Substitutions in a minibinder against a BRO-N domain-containing protein from Eubacteriales

Target sequence: MKNNLQIFKNYNFGEIRTIEIDGKPYFVATDIAKALGYSNTRDAVKKHCKWVAKCDIPHPQSNSKVLKVNVIPEGDMYRLISNSELPNAEKFESWVFDEVLPTIRQTGQYQAQQNVITELTGTIGDLKGTIKEYKKLCKITCS

Starting binder sequence: SAAELREMIRQAEANIRDYERELRLAEAEKRRLPPGKSDPELDEDISNYREAIRDLREIRREHRAQLRAELQ

Here is the predicted structure of the unmutated complex.
């Protein structure tokens, strides 16, 4: 079973579970609402999201069980961000755009190339090209 | 090891608390439905939260038993 579950952790925002469906990123809805600081995560998702879907993801503590979760596409994540009046919304948006979404795209490219790379051993140019396109994942610079 | 089992138990407990919170929110939402109205998607969410909690409690119980055996 090909579940492309990726978990993004940030000290300020906690855990964001993501899954790829038909080449597009989806996000566990309550993870996004919780990270943004909505007090009632269910009300926020119901009020602002248009394309909530149910999905099975691997259970974090069992190899044989699944969790049934509500996921939202990228557009609904933007709706939660843009409708948030909470102080974390701008910081969360920056983290998602600068780190989460680029990493998801690199991982998709990385895994597609892993079949070739394992057999052919060429790697760094492809990753660097992908990283340059999505530059500014992290603006950690020393003077 | 005992340290790994303690961490697995801690993670299960944290996840149980999160799902119990979501379940309470969903159950409150159901009580607020207008008379004669139903919400099948809400009912499915409630069922899924209850299943997740049940599974996590079973996992926690299994790890607690393993920890007790290891400490004897």
């Amino acid at each position: 079973m090909k579940n492309n579950l990726q978990i993004f952790k940030n000290y300020n925002f906690g855990e964001i579970r993501t899954i790829e469906i038909d080449g597009k990123p989806y996000f566990v809805a309550t993870d996004i609402a919780k990270a943004l600081g909505y007090s009632n995560t269910r009300d926020a998702v119901k009020k602002h999201c248009k394309w909530v879907a149910k999905c099975d993801i691997p259970h974090p503590q069992s190899n044989s069980k699944v969790l049934k979760v509500n996921v939202i596409p990228e557009g609904d994540m933007y709706r939660l961000i843009s409708n948030s009046e909470l102080p974390n919304a701008e910081k969360f948006e920056s983290w998602v755009f600068d780190e989460v979404l680029p990493t998801i795209r690199q991982t998709g490219q990385y895994q597609a190339q892993q079949n070739v790379i394992t057999e052919l051993t060429g790697t760094i140019g492809d990753l660097k090209g992908t990283i340059k396109e999505y530059k500014k994942l992290c603006k950690i610079t020393c003077s | 090891s005992a340290a790994e089992l303690r961490e697995m138990i801690r993670q299960a407990e944290a996840n149980i608390r999160d799902y119990e919170r979501e379940l309470r929110l969903a159950e409150a939402e159901k009580r607020r439905l207008p008379p004669g109205k139903s919400d099948p998607e809400l009912d499915e969410d409630i069922s899924n939260y209850r299943e997740a909690i049940r599974d996590l409690r079973e996992i926690r119980r299994e790890h607690r038993a393993q920890l007790r055996a290891e400490l004897q």

All structures and outcomes described here are computed predictions, not measurements.

Trial 1. The starting binder, the initial parent sequence, receives isoleucine in place of Ala12 and glutamine in place of Arg32. Ala12 makes a backbone hydrogen bond to target Gln61, and Arg32 grazes target Asp43. This variant is predicted to bind less tightly and is dropped. Ile12 packs on Gln61, but the backbone bonds from binder positions 8 and 12 disappear, and Gln32 has no steady contact. Either substitution could be responsible.

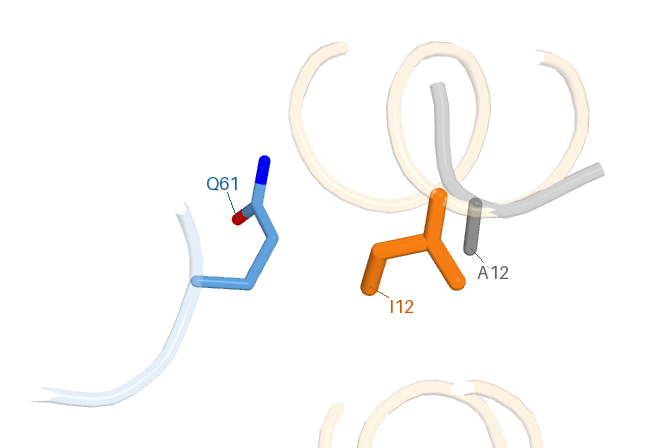
Isoleucine in place of Ala12 near target Gln61, with the old side chain gray, the new one orange and target residues blue. Here and below, any dashes link polar atoms that lie close in one sampled model; only those that persist from model to model count as bonds in the text.

Trial 2. Arginine in place of Ala12 accompanies valine in place of Ile59; both original residues contact target Gln61. If these substitutions are made, the binder is expected to bind far worse. Arg12 lies against target Pro60 and Val59 against target His59 and Gln61. The lost backbone bonds to Gln61 may matter, though neither substitution is isolated.

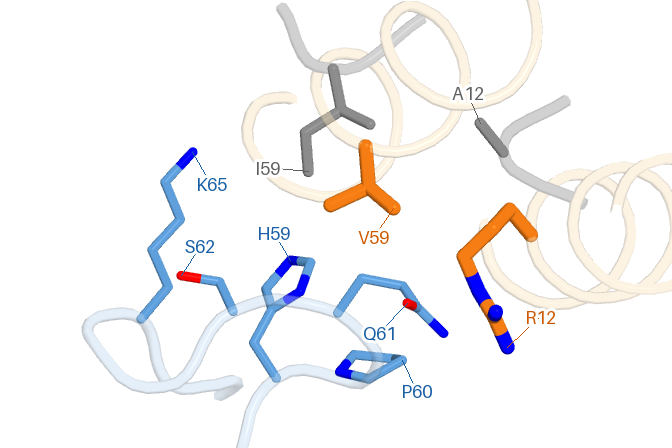
Valine in place of Ile59 and arginine in place of Ala12, with target His59, Pro60 and Gln61.

Trial 3. Tryptophan in place of Asp18 removes a salt bridge to target Lys34. Afterward, the predicted affinity is about the same, and the parent sequence stays. Trp18 rests on target Thr30, suggesting that the bridge is dispensable or that packing compensates.

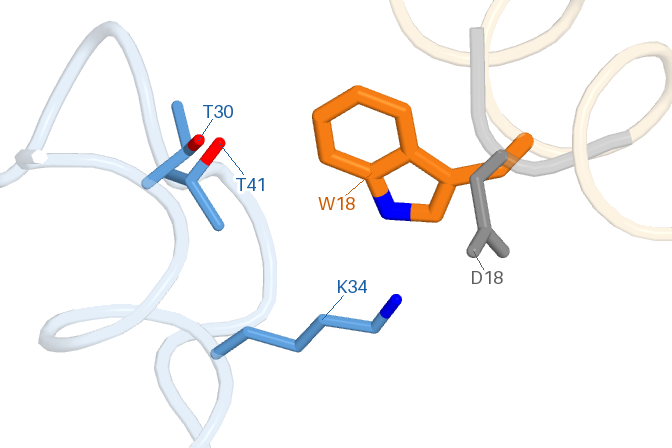
Tryptophan in place of Asp18, with target Thr30, Lys34 and Thr41.

Trial 4. Glutamine goes in place of Met8, which makes a backbone hydrogen bond to target Gln61, and aspartate in place of Asn48, which packs on target Lys68. The variant is predicted to bind more tightly and becomes the parent sequence. Gln8 adds a side-chain hydrogen bond to Gln61, while Asp48 keeps the packing and forms a salt bridge with target Lys54. Both suit their partners, and neither can be credited alone.

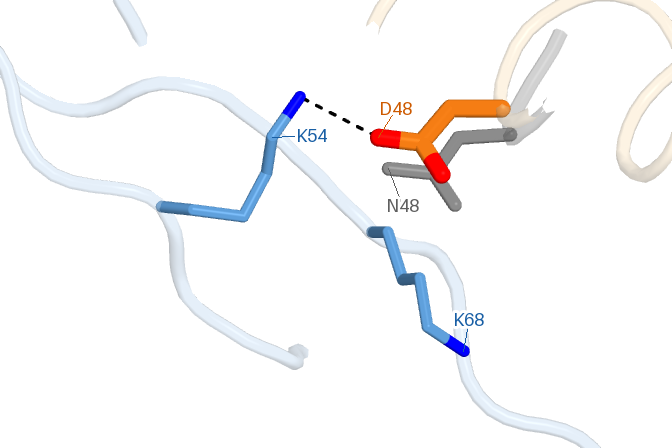
Aspartate in place of Asn48, with target Lys54 and Lys68.

Trial 5. Valine in place of Ile59 is tried alone, where isoleucine now lies against target His59, Gln61 and Lys65. With this substitution, the binder is expected to bind worse. Val59 retains only Gln61, so it is probably too short to fill the space beside this target loop.

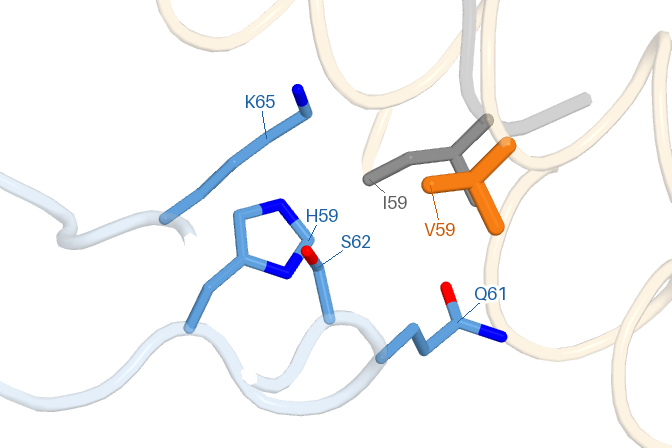
Valine in place of Ile59, with target His59, Gln61 and Lys65.

Trial 6. Methionine in place of Asp48 removes the carboxylate that pairs with target Lys54 and rests on Lys68. The predicted affinity is essentially unchanged, and Asp48 stays. Met48 packs on target Lys54, Lys68 and Val69, while binder Glu44 takes up a bridge to Lys54, which may together offset the loss.

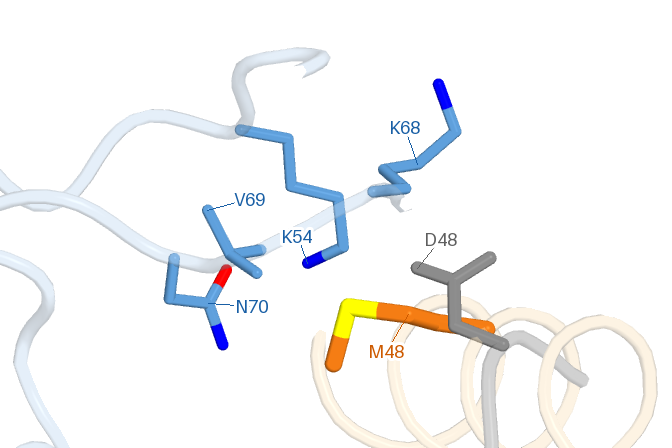
Methionine in place of Asp48, with target Lys54, Lys68 and Val69.

Trial 7. Aspartate in place of Asn15, which brushes target Gln61, is combined with threonine in place of Ile59, which packs on target His59, Gln61 and Lys65. This variant is predicted to bind far less tightly. Asp15 sits near the like-charged target Glu15, and Thr59 keeps only Gln61. Repulsion and reduced packing could both contribute.

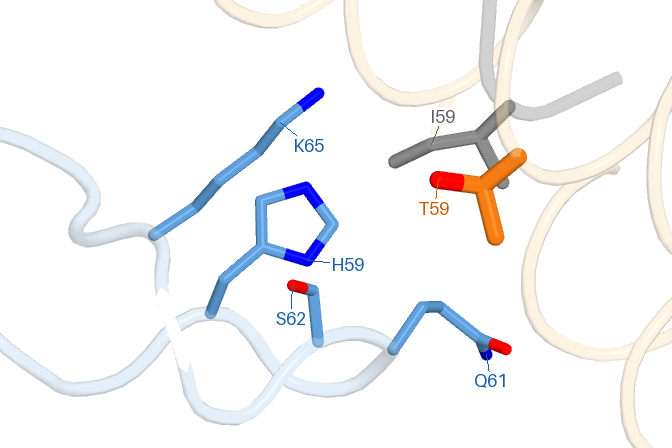
Threonine in place of Ile59, with target His59, Gln61 and Lys65.

Trial 8. Glutamate goes in place of Asp55, which packs on target Lys65 and forms a salt bridge with it. If this substitution is made, the binder is expected to bind worse. Glu55 only skims target His59, Lys65 and Val66, and the bridges from binder Glu51 and Glu58 also vanish. The charge is unchanged, so the extra length probably misplaces the carboxylate.

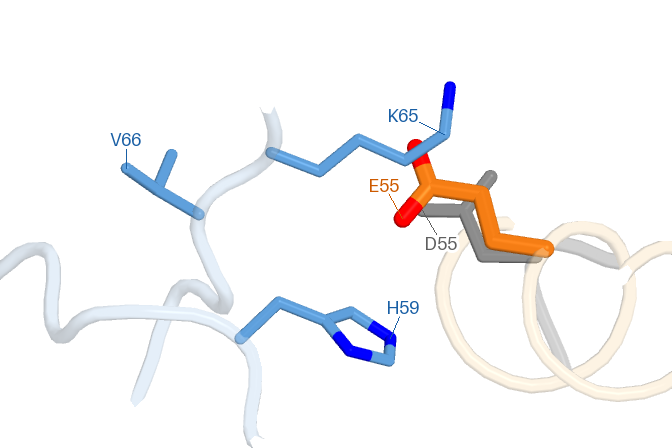
Glutamate in place of Asp55, with target His59, Lys65 and Val66.

Trial 9. Arginine goes in place of His63, which has marginal contact with target Gln61. The predicted affinity afterward is about the same, and His63 stays. Arg63 hydrogen-bonds to the Gln61 backbone, but binder Gln8 loses its side-chain bond to that residue, perhaps cancelling the gain.

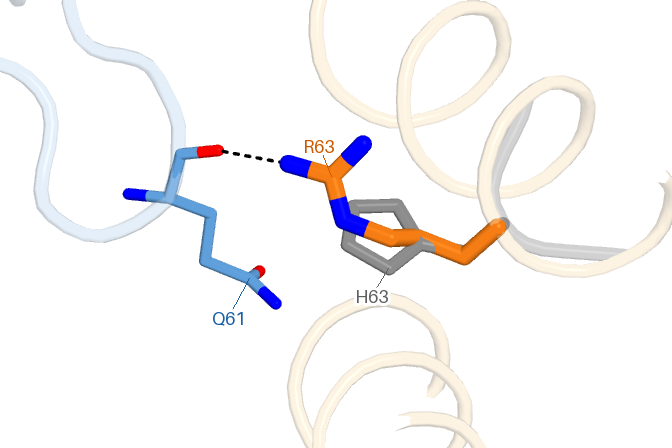
Arginine in place of His63, with target Gln61.

Trial 10. Tryptophan goes in place of Leu56, which scarcely reaches target His59 and Gln61. The variant is predicted to bind more tightly and becomes the parent sequence. Trp56 packs on target His59, Pro60 and Gln61, its broad ring probably covering loop surface that leucine leaves open. Hydrogen bonds to Gln61 rearrange: binder Gln11 and His63 gain them, while the Gln8 side chain and Ala12 backbone lose theirs.

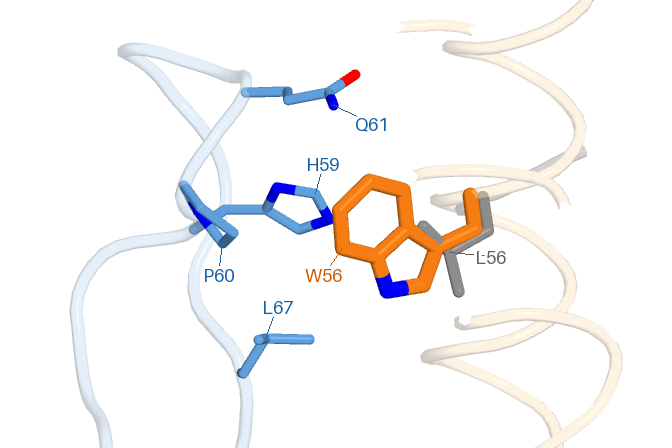
Tryptophan in place of Leu56, with target His59, Pro60 and Gln61.

Trial 11. Isoleucine goes in place of Leu25, which rests on target Asn40. With this substitution, the binder is expected to bind about equally well, and Leu25 stays. Ile25 hardly reaches Asn40, suggesting that this packing contributes little.

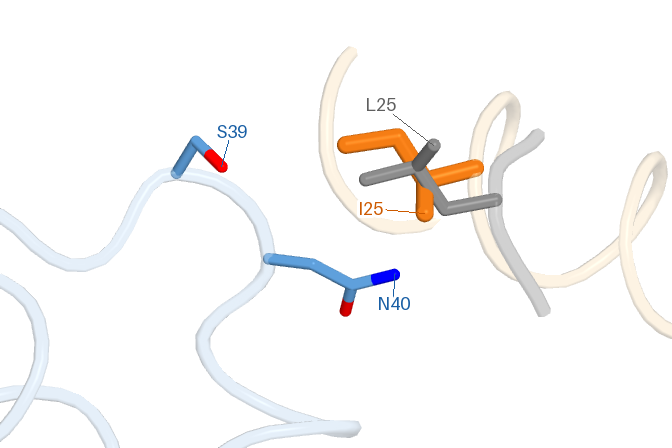
Isoleucine in place of Leu25, with target Ser39 and Asn40.

Trial 12. Glycine in place of Glu41, which grazes target Arg42, accompanies threonine in place of Asp48, which contacts target Lys54 and Lys68. After these substitutions, the predicted affinity is lower. Gly41 remains marginal, and Thr48 keeps Lys68 but loses the Lys54 salt bridge. That loss or glycine's tendency to loosen helices could be responsible.

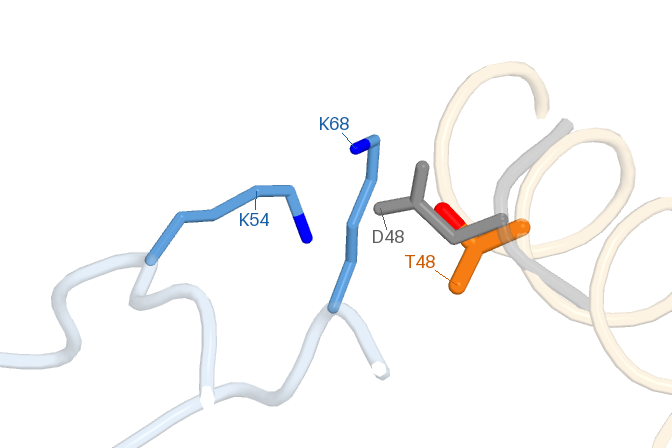
Threonine in place of Asp48, with target Lys54 and Lys68.

Trial 13. Lysine goes in place of Glu29, which forms salt bridges with target Arg42 and Lys46, and alanine in place of Asp45, which bridges target Arg42 and Lys54 and hydrogen-bonds to Asn70. This variant is predicted to bind far less tightly. The model cannot place it reliably on the target, so its contacts are unknown. Removing acids and adding positive charge opposite this basic patch is the likely cause, though the individual effects are unresolved.

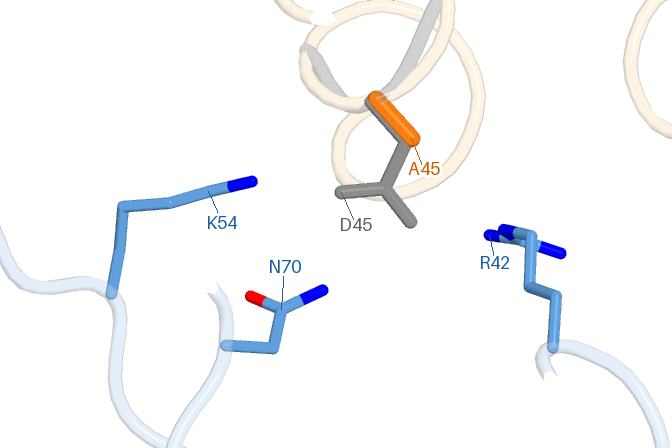
Alanine in place of Asp45, overlaid on the parent's pose, with target Arg42, Lys54 and Asn70.

Trial 14. Asparagine goes in place of Gln8, which packs on target Gln61 and makes a backbone hydrogen bond to it, and aspartate in place of Glu51, which pairs with target Lys68. If both are made, the binder is expected to bind about equally well, and the parent sequence stays. Asn8 preserves the Gln61 contacts, whereas Asp51 has no lasting partner, suggesting that its bridge is expendable.

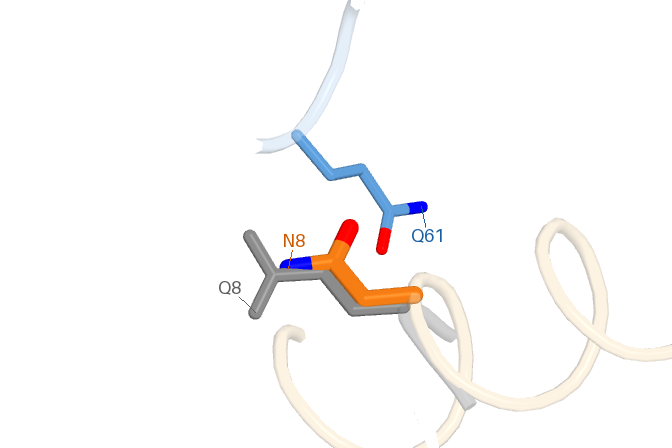
Asparagine in place of Gln8, with target Gln61.

Trial 15. Threonine in place of Asp48, the partner of target Lys54 and Lys68, is tried alone. Afterward, the predicted affinity is lower. Thr48 touches only Lys68, and binder Asp45 loses its hydrogen bond to target Asn70. This substitution could therefore account for trial 12. Threonine apparently lacks both aspartate's charge and methionine's reach for engaging Lys54.

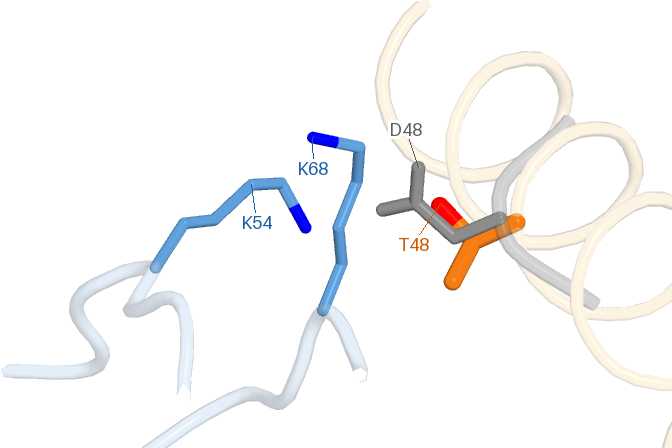
Threonine in place of Asp48, with target Lys54 and Lys68.

Trial 16. Asparagine goes in place of Glu22, which hydrogen-bonds to target Thr41. The variant is predicted to bind about as tightly as the parent sequence, which stays. The shorter Asn22 only brushes Thr41, so that bond seems to add little.

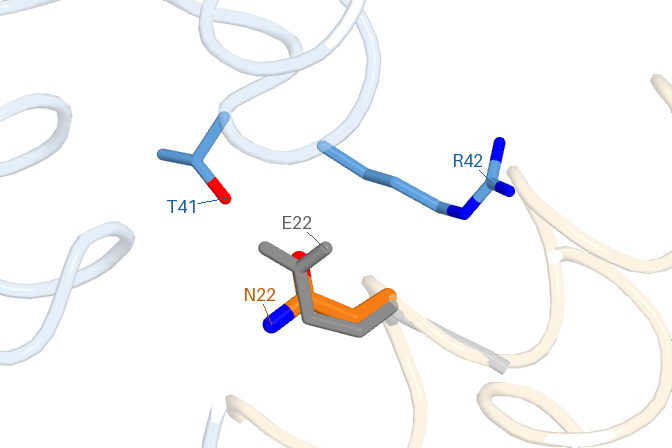
Asparagine in place of Glu22, with target Thr41 and Arg42.

Trial 17. Histidine goes in place of Tyr19, which lightly touches target Leu67. With this substitution, the binder is expected to bind about equally well, and Tyr19 stays. His19 makes no steady contact, consistent with a peripheral position, and contacts around target Arg42 and Lys46 shift without evident net effect.

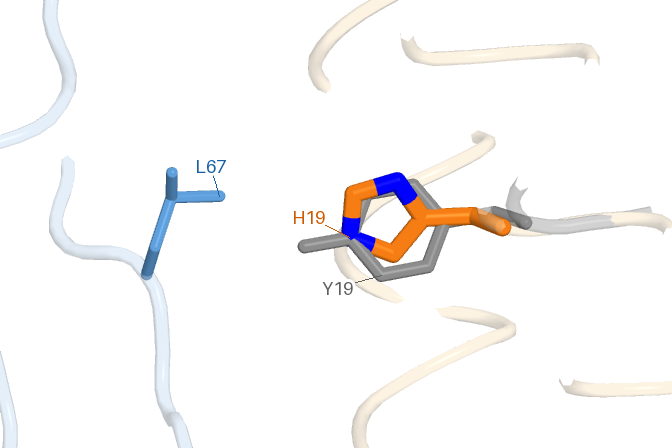
Histidine in place of Tyr19, with target Leu67.

Trial 18. Arginine goes in place of Ile59, which packs on target His59 and Gln61. After this substitution, the predicted affinity is far lower. No dependable binding arrangement emerges. A long, positive side chain probably fits poorly in this packing site close to target Lys65.

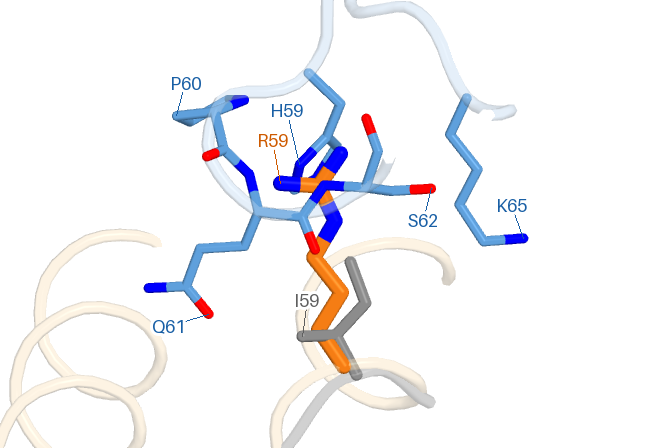
Arginine in place of Ile59, overlaid on the parent's pose, with target His59, Gln61 and Lys65.

Trial 19. Aspartate goes in place of Glu41, which skims target Arg42. The variant is predicted to bind about as tightly as the parent sequence, which stays. Asp41 has no persistent target contact, but there is probably little to lose here.

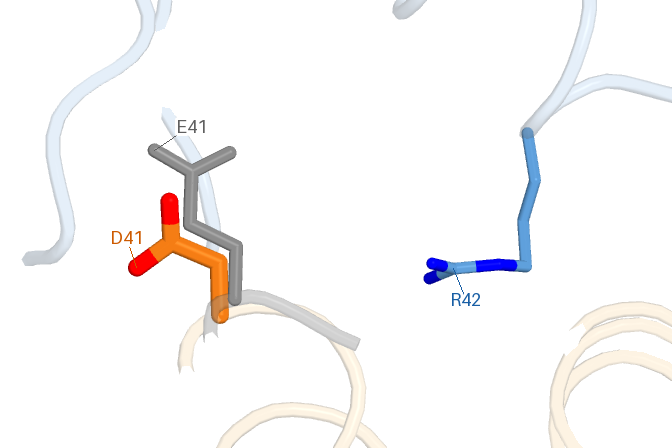
Aspartate in place of Glu41, with target Arg42.

The best design carries Gln8 and Asp48 from trial 4 and Trp56 from trial 10. It has a confidently modelled interface and is predicted to bind far more tightly than the starting binder.

Final binder sequence: SAAELREQIRQAEANIRDYERELRLAEAEKRRLPPGKSDPELDEDISDYREAIRDWREIRREHRAQLRAELQ

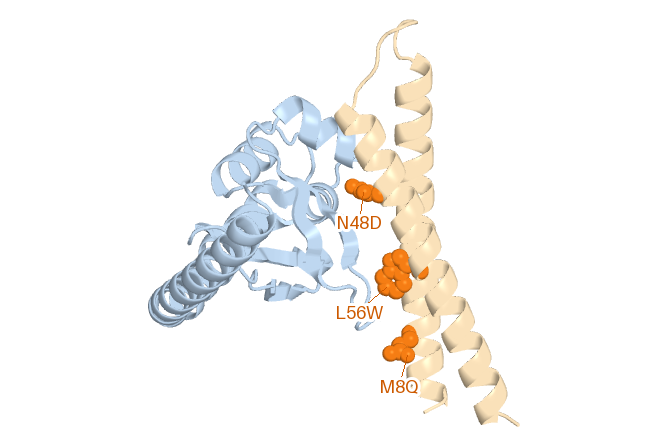
The final complex, with the target pale blue, the binder pale orange and side chains that differ from the start as orange spheres.

The predictions favor a binder that meets the target's basic residues with well-placed acids. Binder Glu29 and Asp45, tested only together, engage target Arg42, Lys46 and Lys54, and short Asp55 suits target Lys65. Position 48 favors a side chain that engages target Lys54, whether charged aspartate or long methionine. Against the target's His59–Pro60–Gln61 loop, the predictions favor a large aromatic at binder position 56 and isoleucine at 59, with polar neighbors hydrogen-bonding to Gln61. Binder positions 18, 19, 22, 25, 41 and 63 tolerate the single substitutions tried.

The predictions disfavor stripping the acids at binder positions 29 and 45, threonine at 48, glutamate at 55, and valine or arginine at 59. Larger residues at 12, aspartate at 15 and threonine at 59 also warrant caution, although each appears only alongside another substitution.